The target is a bacterial gamma-butyrobetaine hydroxylase-like N-terminal domain-containing protein.

Target sequence: MAGLNPQTPVPTELKLHRKSGVLSVTFNDGKAFNFPCEFLRVYSPSAEVRGHEPGQEILQTGKKNVTITHIEPIGRYAVRLDFSDGHNTGLYSWDLLYDYGLNQETMWQDYLQRLQAASGSRETG

Starting nanobody, numbered sequentially along the chain: EVQLVESGGGLVKPGGSLRLSCAASGFTVSSRAMAWFRQAPGKEREFVSAIWTSGIRLYADSVKGRFTISRDNAKNSLYLQMNSLRAEDTAVYYCAAAEGDTGGTYPSDYAVWGQGTLVTVSS

Modelled complex:
């Protein structure tokens, strides 16, 4: 199976909030998560962000105002998110979105720390 | 022959509710991704909501918890419950079906379309 098991929570609903830049996902266990588009963009699972090997992750900068413009379903297990900066190569499986939801705050703080350490910015420019 | 026929449109005051129906023939509504789009005069057709064969539902920002998509397999029909209606919801509403299990937010994701039903929200 494409990275899913029978006990993995699955979504019942996705809401795209284009004006506020949020993707809301509700899972069948009752949990609901609100993902800022920037968060999903800077943690895109694509090779362009994660690299091809562990430890090759590429810090994403300048993504504060990135929004999701389109949602493309991939089989029954994932979505591809098209972002306003042209990035569209990340496949977000349901288990990845669930893990992101559970760990969002920690991951966001880790991102901000990495950004500061590299003297990077969330702002374009 | 695959066909979709919408009904339930009409005139309603702001804050009101309306339920749109879409009767499918030639396939079962649970076998394809189904969606609602709308088109106001002079505007492009806009995504409203979709339901995939898995039951996953997708909603556009413009309907922010006011609209609910559902299907009834026994009646082979798709529904759109519209609550807290606003003047900007005035449009012709279209039912659409994809070829497969899922569909995104572009009209080109959908192969079969109904004729549309007019919803007018006016005081």
């Amino acid at each position: 199976m494409a990275g899913l098991n029978p006990q993995t929570p699955v979504p019942t609903e996705l809401k795209l909030h284009r004006k506020s830049g949020v993707l809301s996902v509700t899972f069948n266990d009752g949990k609901a998560f609100n993902f800022p588009c920037e968060f999903l963009r800077v943690y895109s699972p694509s090779a362009e962000v994660r690299g091809h090997e562990p430890g090759q992750e590429i810090l994403q900068t300048g993504k504060k105002n990135v929004t999701i413009t389109h949602i493309e379903p991939i089989g029954r297990y994932a979505v591809r998110l098209d972002f306003s900066d042209g990035h569209n190569t990340g496949l977000y499986s349901w288990d990845l979105l669930y893990d992101y939801g559970l760990n969002q705050e920690t991951m966001w703080q880790d991102y901000l720390q990495r950004l500061q350490a590299a003297s990077g910015s969330r702002e374009t420019g | 022959e695959v066909q979709l026929v919408e009904s339930g449109g009409g005139l309603v005051k702001p804050g009101g509710s309306l339920r749109l129906s879409c009767a499918a023939s030639g396939f079962t509504v649970s076998s394809r991704a189904m969606a609602w789009f709308r088109q106001a005069p002079g505007k492009e057709r806009e995504f409203v909501s979709a339901i995939w064969t898995s039951g996953i539902r997708l909603y556009a920002d413009s309907v922010k918890g006011r609209f609910t998509i559902s299907r009834d397999n026994a009646k082979n029909s798709l529904y759109l419950q519209m609550n807290s209606l606003r003047a900007e919801d005035t449009a012709v509403y279209y039912c659409a079906a994809a070829e497969g299990d899922t569909g995104g937010t572009y009209p080109s994701d959908y192969a079969v379309w109904g004729q549309g039903t007019l919803v007018t929200v006016s005081s």

Nothing here has been assayed; all structures and effects on binding are computed predictions.

Introducing Ile56His is predicted to lower binding sharply relative to the starting design, our first reference. Ile56, in CDR2, rests against the target's Pro11 and Trp94, and the mutant cannot be placed reliably. A polar imidazole is probably a poor match for that hydrophobic patch.

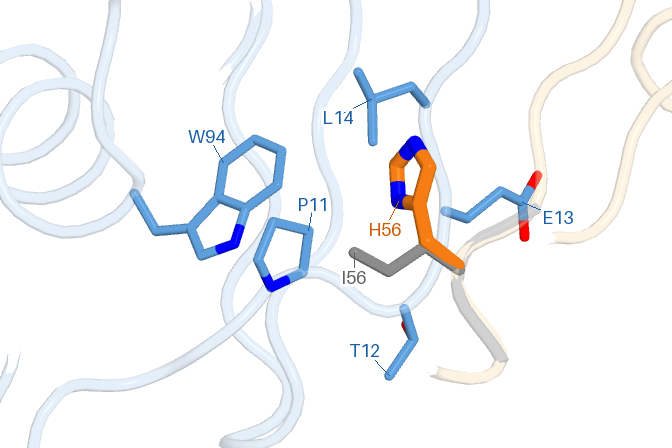
Ile56His overlaid on the reference pose, with the old side chain gray, the new one orange, and target residues including Pro11 and Trp94 blue. Dashes in these pictures mark polar contacts in a single prediction; the text follows the consensus of the predictions, so the two can differ.

One would expect the Asp101Glu + Thr105Leu mutant to bind more weakly than the reference. In CDR3, Asp101 forms a salt bridge with target Arg76, and Thr105 hydrogen-bonds to target His70. Glutamate keeps the charge but reaches farther, while leucine has no hydroxyl to offer. The mutant's pose is uncertain, and either swap could be responsible.

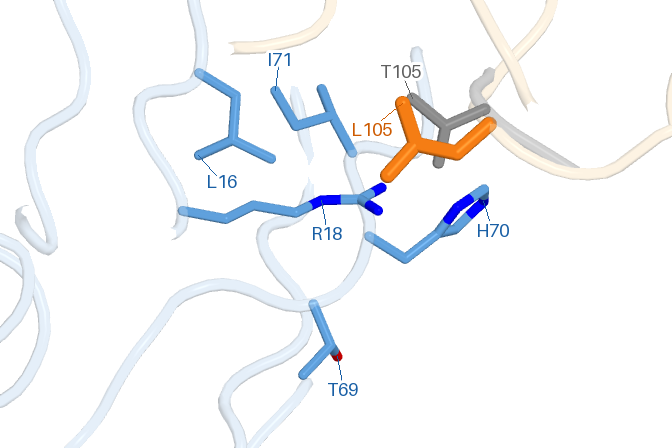
Thr105Leu overlaid on the reference pose, near target Thr69, His70 and Ile71.

For Leu58Ile + Tyr59Val, predicted affinity rises substantially, and this mutant becomes the reference. At CDR2 position 58, the contact shifts from target Leu14 to Ile71. Val59 does what the tyrosine did, lying against target Glu13 and Lys15 while its backbone pairs with Leu14 and Leu16. Both new residues are beta-branched, which may steady the extended conformation needed alongside a target strand, though their contributions cannot be separated.

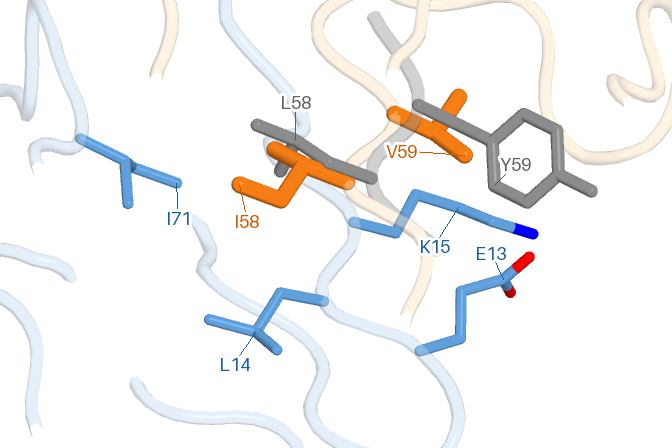
Leu58Ile + Tyr59Val with target Glu13, Leu14, Lys15 and Ile71.

The Ile56Val + Gly103Phe mutant has much lower computed affinity than the reference. Valine shortens the side chain that meets target Trp94, and phenylalanine adds a ring where CDR3 only grazes target Pro73. No dependable pose emerges, so lost packing and a crowded loop are both plausible causes.

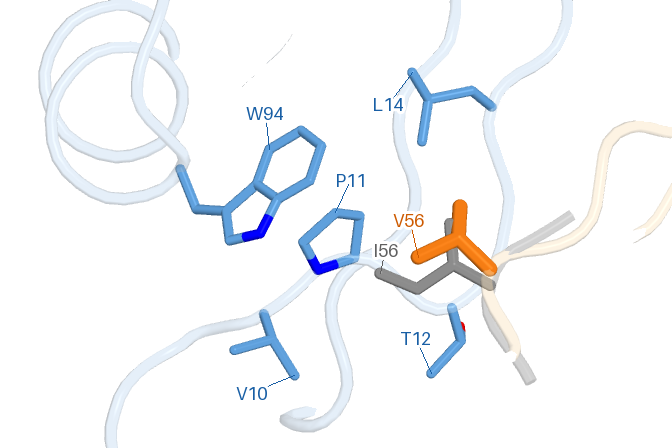
Ile56Val with target Pro11, Leu14 and Trp94.

Introducing Gly104Arg is expected to weaken binding greatly. This CDR3 glycine skims target Ile71, Glu72 and Pro73, and with arginine there the complex is poorly defined. Although the nearby glutamate might seem to invite a positive charge, the loop probably needs glycine's small size or backbone freedom.

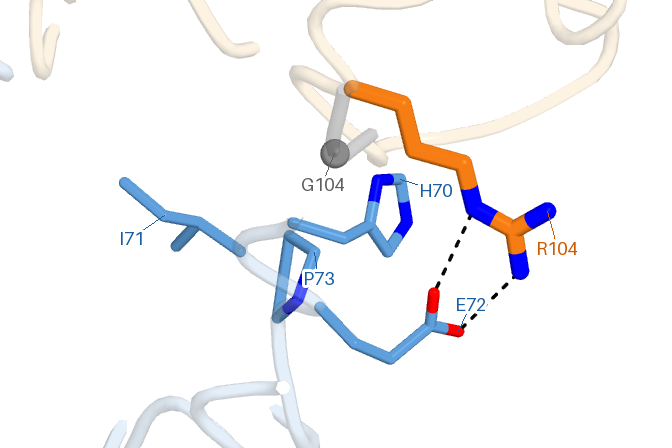
Gly104Arg beside target His70, Ile71, Glu72 and Pro73.

One would expect Arg57Gly + Asp101Met + Tyr106Leu to bind far more weakly than the reference. The swaps remove the charges behind two salt bridges, from Arg57 to target Glu13 and from Asp101 to target Arg76. They also take away CDR3's Tyr106, which leans on target His70 and Glu72 and hydrogen-bonds to Asp82. Glycine may loosen the CDR2 strand too, but the mutant has no trustworthy pose and no single swap can be blamed.

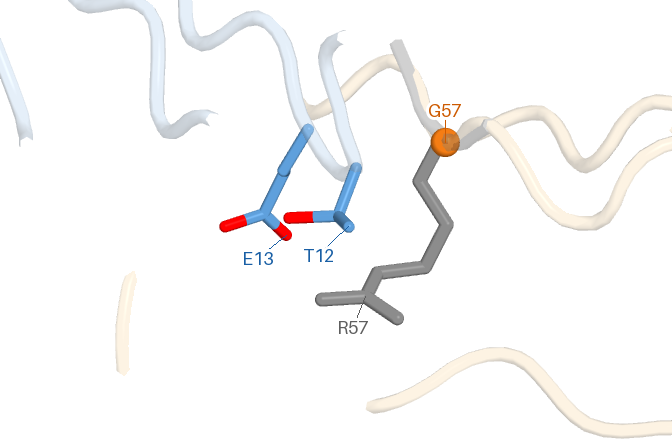
Arg57Gly with target Thr12 and Glu13.

For Arg57Lys, predicted affinity stays about level, and the reference keeps its arginine. Lysine preserves the backbone hydrogen bonds to target Thr12 and Leu14 but loses the packing and salt bridge with Glu13. That suggests the strand pairing matters more than this particular ion pair, at least while a positive charge remains.

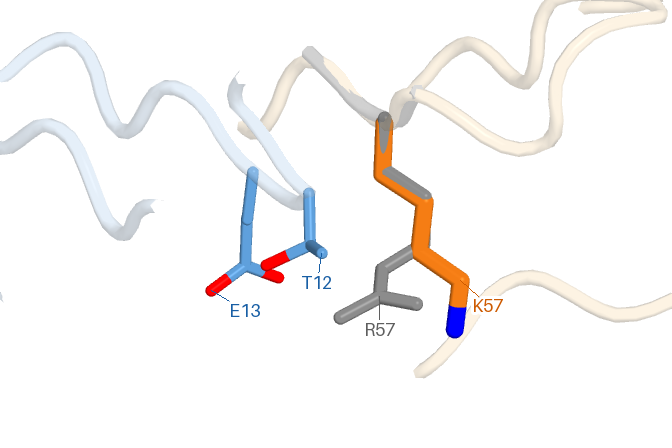
Arg57Lys with target Thr12 and Glu13.

The Arg57Tyr + Thr105Met mutant comes out far below the reference in modelled affinity. Tyrosine cannot replace arginine's salt bridge to target Glu13. Thr105 is closely fitted in the current reference, hydrogen-bonding to target His70, touching Ile71, and engaging the Ile71 backbone through both its main chain and its hydroxyl. Methionine would struggle to reproduce that, but the mutant's placement is unresolved and both swaps may contribute.

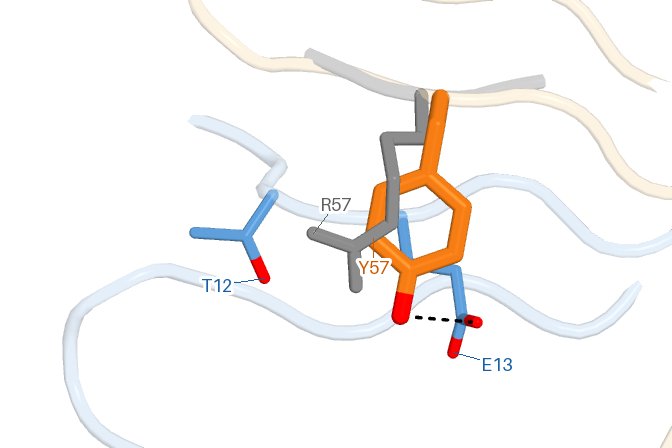
Arg57Tyr with target Thr12 and Glu13.

Introducing Tyr106Ser is predicted to leave binding essentially intact, and the reference stands. The ring's contacts with target His70 and Glu72 and the hydrogen bond to Asp82 give way to serine hydrogen bonds with His70 and Glu72. Polar contacts apparently make up for the missing ring.

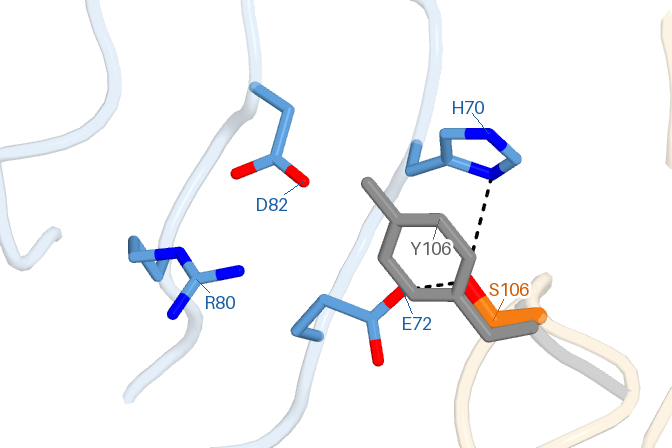
Tyr106Ser with target His70, Glu72, Arg80 and Asp82.

One would expect Tyr106Gln to bind about as tightly as the reference, which is retained. Glutamine still lies along target His70 and Glu72, hydrogen-bonding to Glu72 instead of Asp82, and the binder's Asp101 gains packing against target Arg76. This polar stretch of target sheet seems to accept quite different hydrogen-bonding partners.

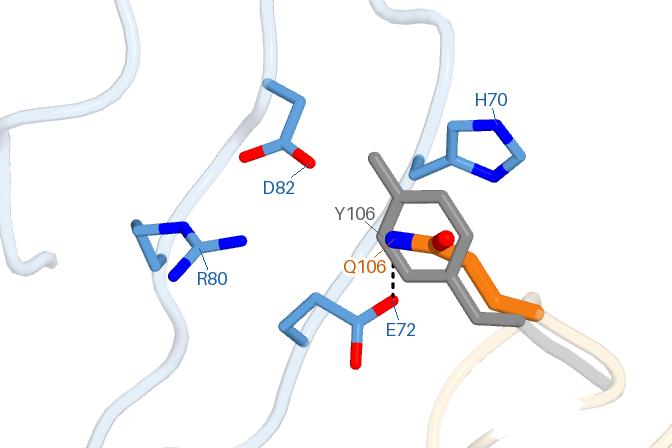
Tyr106Gln with target His70, Glu72, Arg80 and Asp82.

For Ile58Leu + Val59Tyr + Thr105Ile, predicted affinity falls steeply. The first two swaps restore the starting residues, moving position 58 from target Ile71 back to Leu14 while position 59 keeps its contacts. Ile105 touches target His70 but loses threonine's hydrogen bonds and its hold on Ile71. Elsewhere, the binder's Trp52 leaves target Trp94, Arg57 stops packing against target Glu13, and Asp101 loses its salt bridge. The whole interface appears to loosen, although undoing the earlier gain could explain the fall without any help from Ile105.

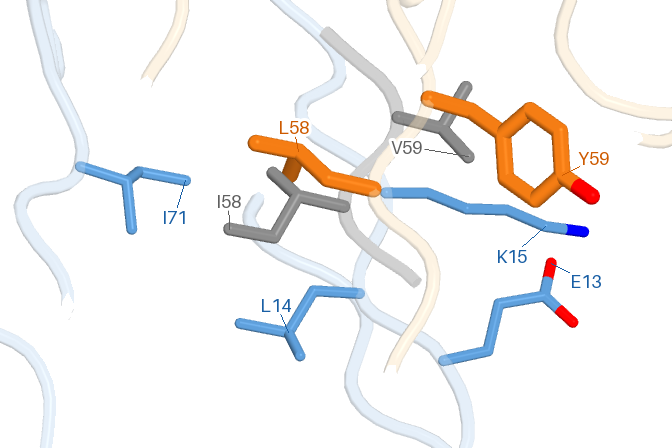
Ile58Leu + Val59Tyr with target Glu13, Leu14, Lys15 and Ile71.

The Gly103Glu mutant has far lower computed affinity than the reference. Gly103 makes only glancing contact with target Pro73, yet replacing it leaves no convincing binding mode. A side chain may distort the loop, and an acidic one could also be repelled by target Glu72.

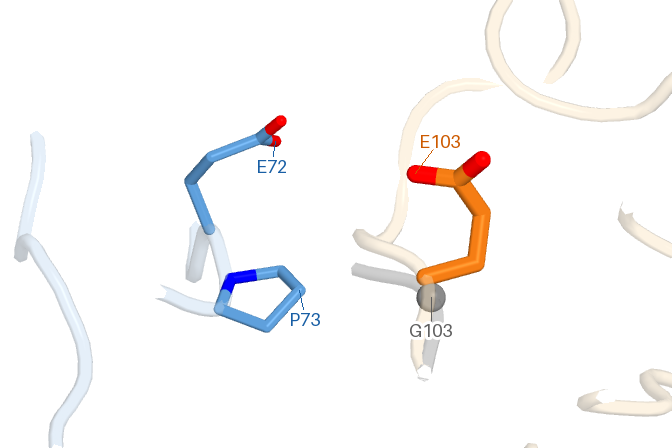
Gly103Glu beside target Glu72 and Pro73.

Introducing Asp101Arg is predicted to raise binding, making this mutant the new reference. The salt bridge with target Arg76 is replaced by two positive charges close together, which would ordinarily be unfavorable. The contacts do not explain the gain.

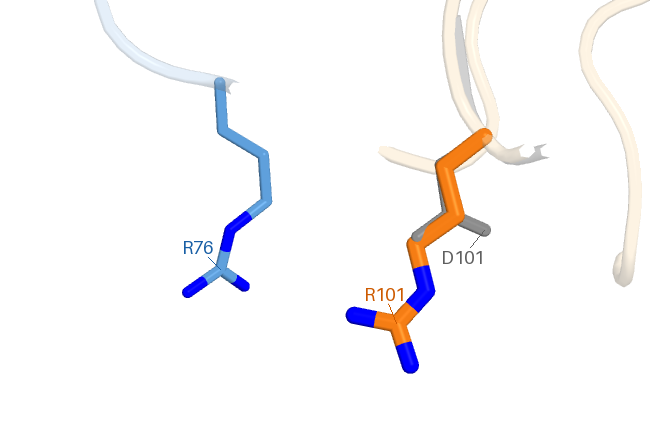
Asp101Arg with target Arg76.

One would expect Tyr106Arg to bind about as tightly as this reference, and the swap is not kept. Tyrosine here contacts target His70 and hydrogen-bonds to Asp82, whereas arginine runs along His70 and Glu72 and forms salt bridges with Glu72 and Asp82. It also approaches target Arg80, and that repulsion, with the cost of desolvating the charges, may cancel the benefit.

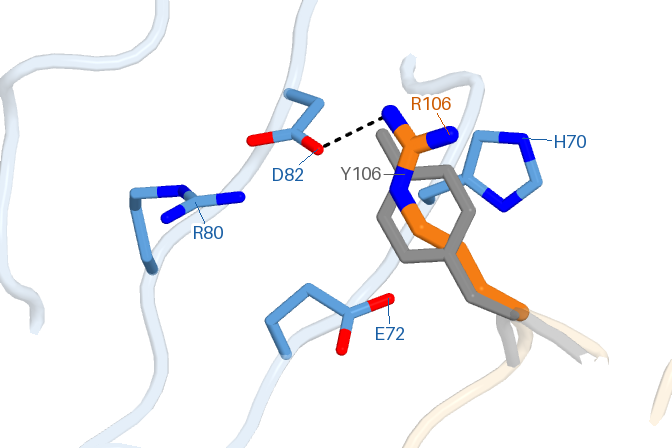
Tyr106Arg with target His70, Glu72, Arg80 and Asp82.

For Trp52Phe + Arg57Leu + Thr102Phe, modelled affinity drops a long way. In the reference, CDR2's Trp52 sits against target Pro73 and Trp94, CDR3's Thr102 meets the same proline, and Arg57 pairs with target Glu13. The mutant cannot be positioned with any certainty; a smaller ring at 52, lost charge at 57 and extra bulk at 102 could each play a part.

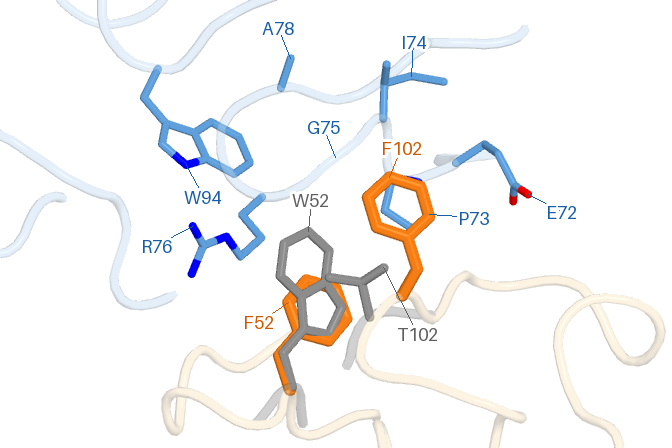
Trp52Phe + Thr102Phe overlaid on the reference pose, near target Pro73, Arg76 and Trp94.

The Arg101Asp + Tyr106Arg + Asp109Gly mutant has higher predicted affinity and becomes the reference. Asp101 recovers its salt bridge to target Arg76, and Arg106 bridges target Glu72 and Asp82, adding a backbone hydrogen bond to Glu72 while remaining near Arg80. Gly109, in CDR3, makes no consistent contact but removes a carboxylate that sat close to target Glu72. The binder's Thr102 and Thr105 also gain packing against target Arg76 and Ile71, respectively. Since Tyr106Arg alone is neutral and Asp101 previously trailed arginine, relief of repulsion at 109 is an attractive explanation, but no mutant isolates it.

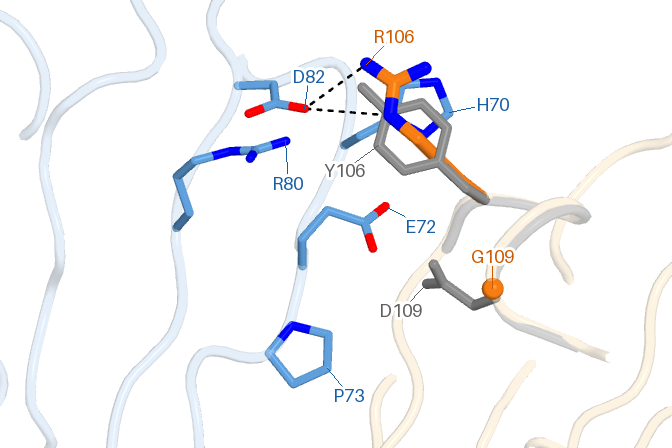
Tyr106Arg + Asp109Gly with target His70, Glu72, Arg80 and Asp82.

That mutant is the best of the series and is predicted to bind far better than the start. With position 101 back at aspartate, it carries Leu58Ile + Tyr59Val + Tyr106Arg + Asp109Gly, and its interface is modelled with confidence.

Final sequence: EVQLVESGGGLVKPGGSLRLSCAASGFTVSSRAMAWFRQAPGKEREFVSAIWTSGIRIVADSVKGRFTISRDNAKNSLYLQMNSLRAEDTAVYYCAAAEGDTGGTRPSGYAVWGQGTLVTVSS

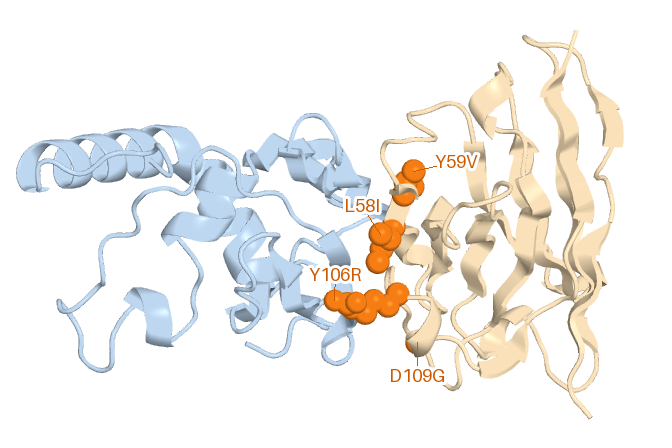
The whole final complex, with the target pale blue, the binder pale orange, and side chains that differ from the start as orange spheres.

The predictions favor a binder whose backbone at Arg57, Val59 and framework Asp61 pairs with the target strand from Thr12 to Leu16. Along that stretch they favor arginine or lysine at 57 and the beta-branched pair Ile58 and Val59, with hydrophobic Ile56 and Trp52 against target Trp94. In CDR3, the favored designs keep Thr102 on target Pro73 and Thr105 bonded to target His70 and Ile71, though neither threonine, nor Trp52, is tested alone.

Binder position 106 accepts tyrosine, serine, glutamine or arginine, all able to make polar contacts with target Glu72 or Asp82, and position 101 can be aspartate or arginine. The predictions argue against histidine at binder position 56, against large side chains in place of Gly103 or Gly104 and, more tentatively, against an acid at 109 facing target Glu72.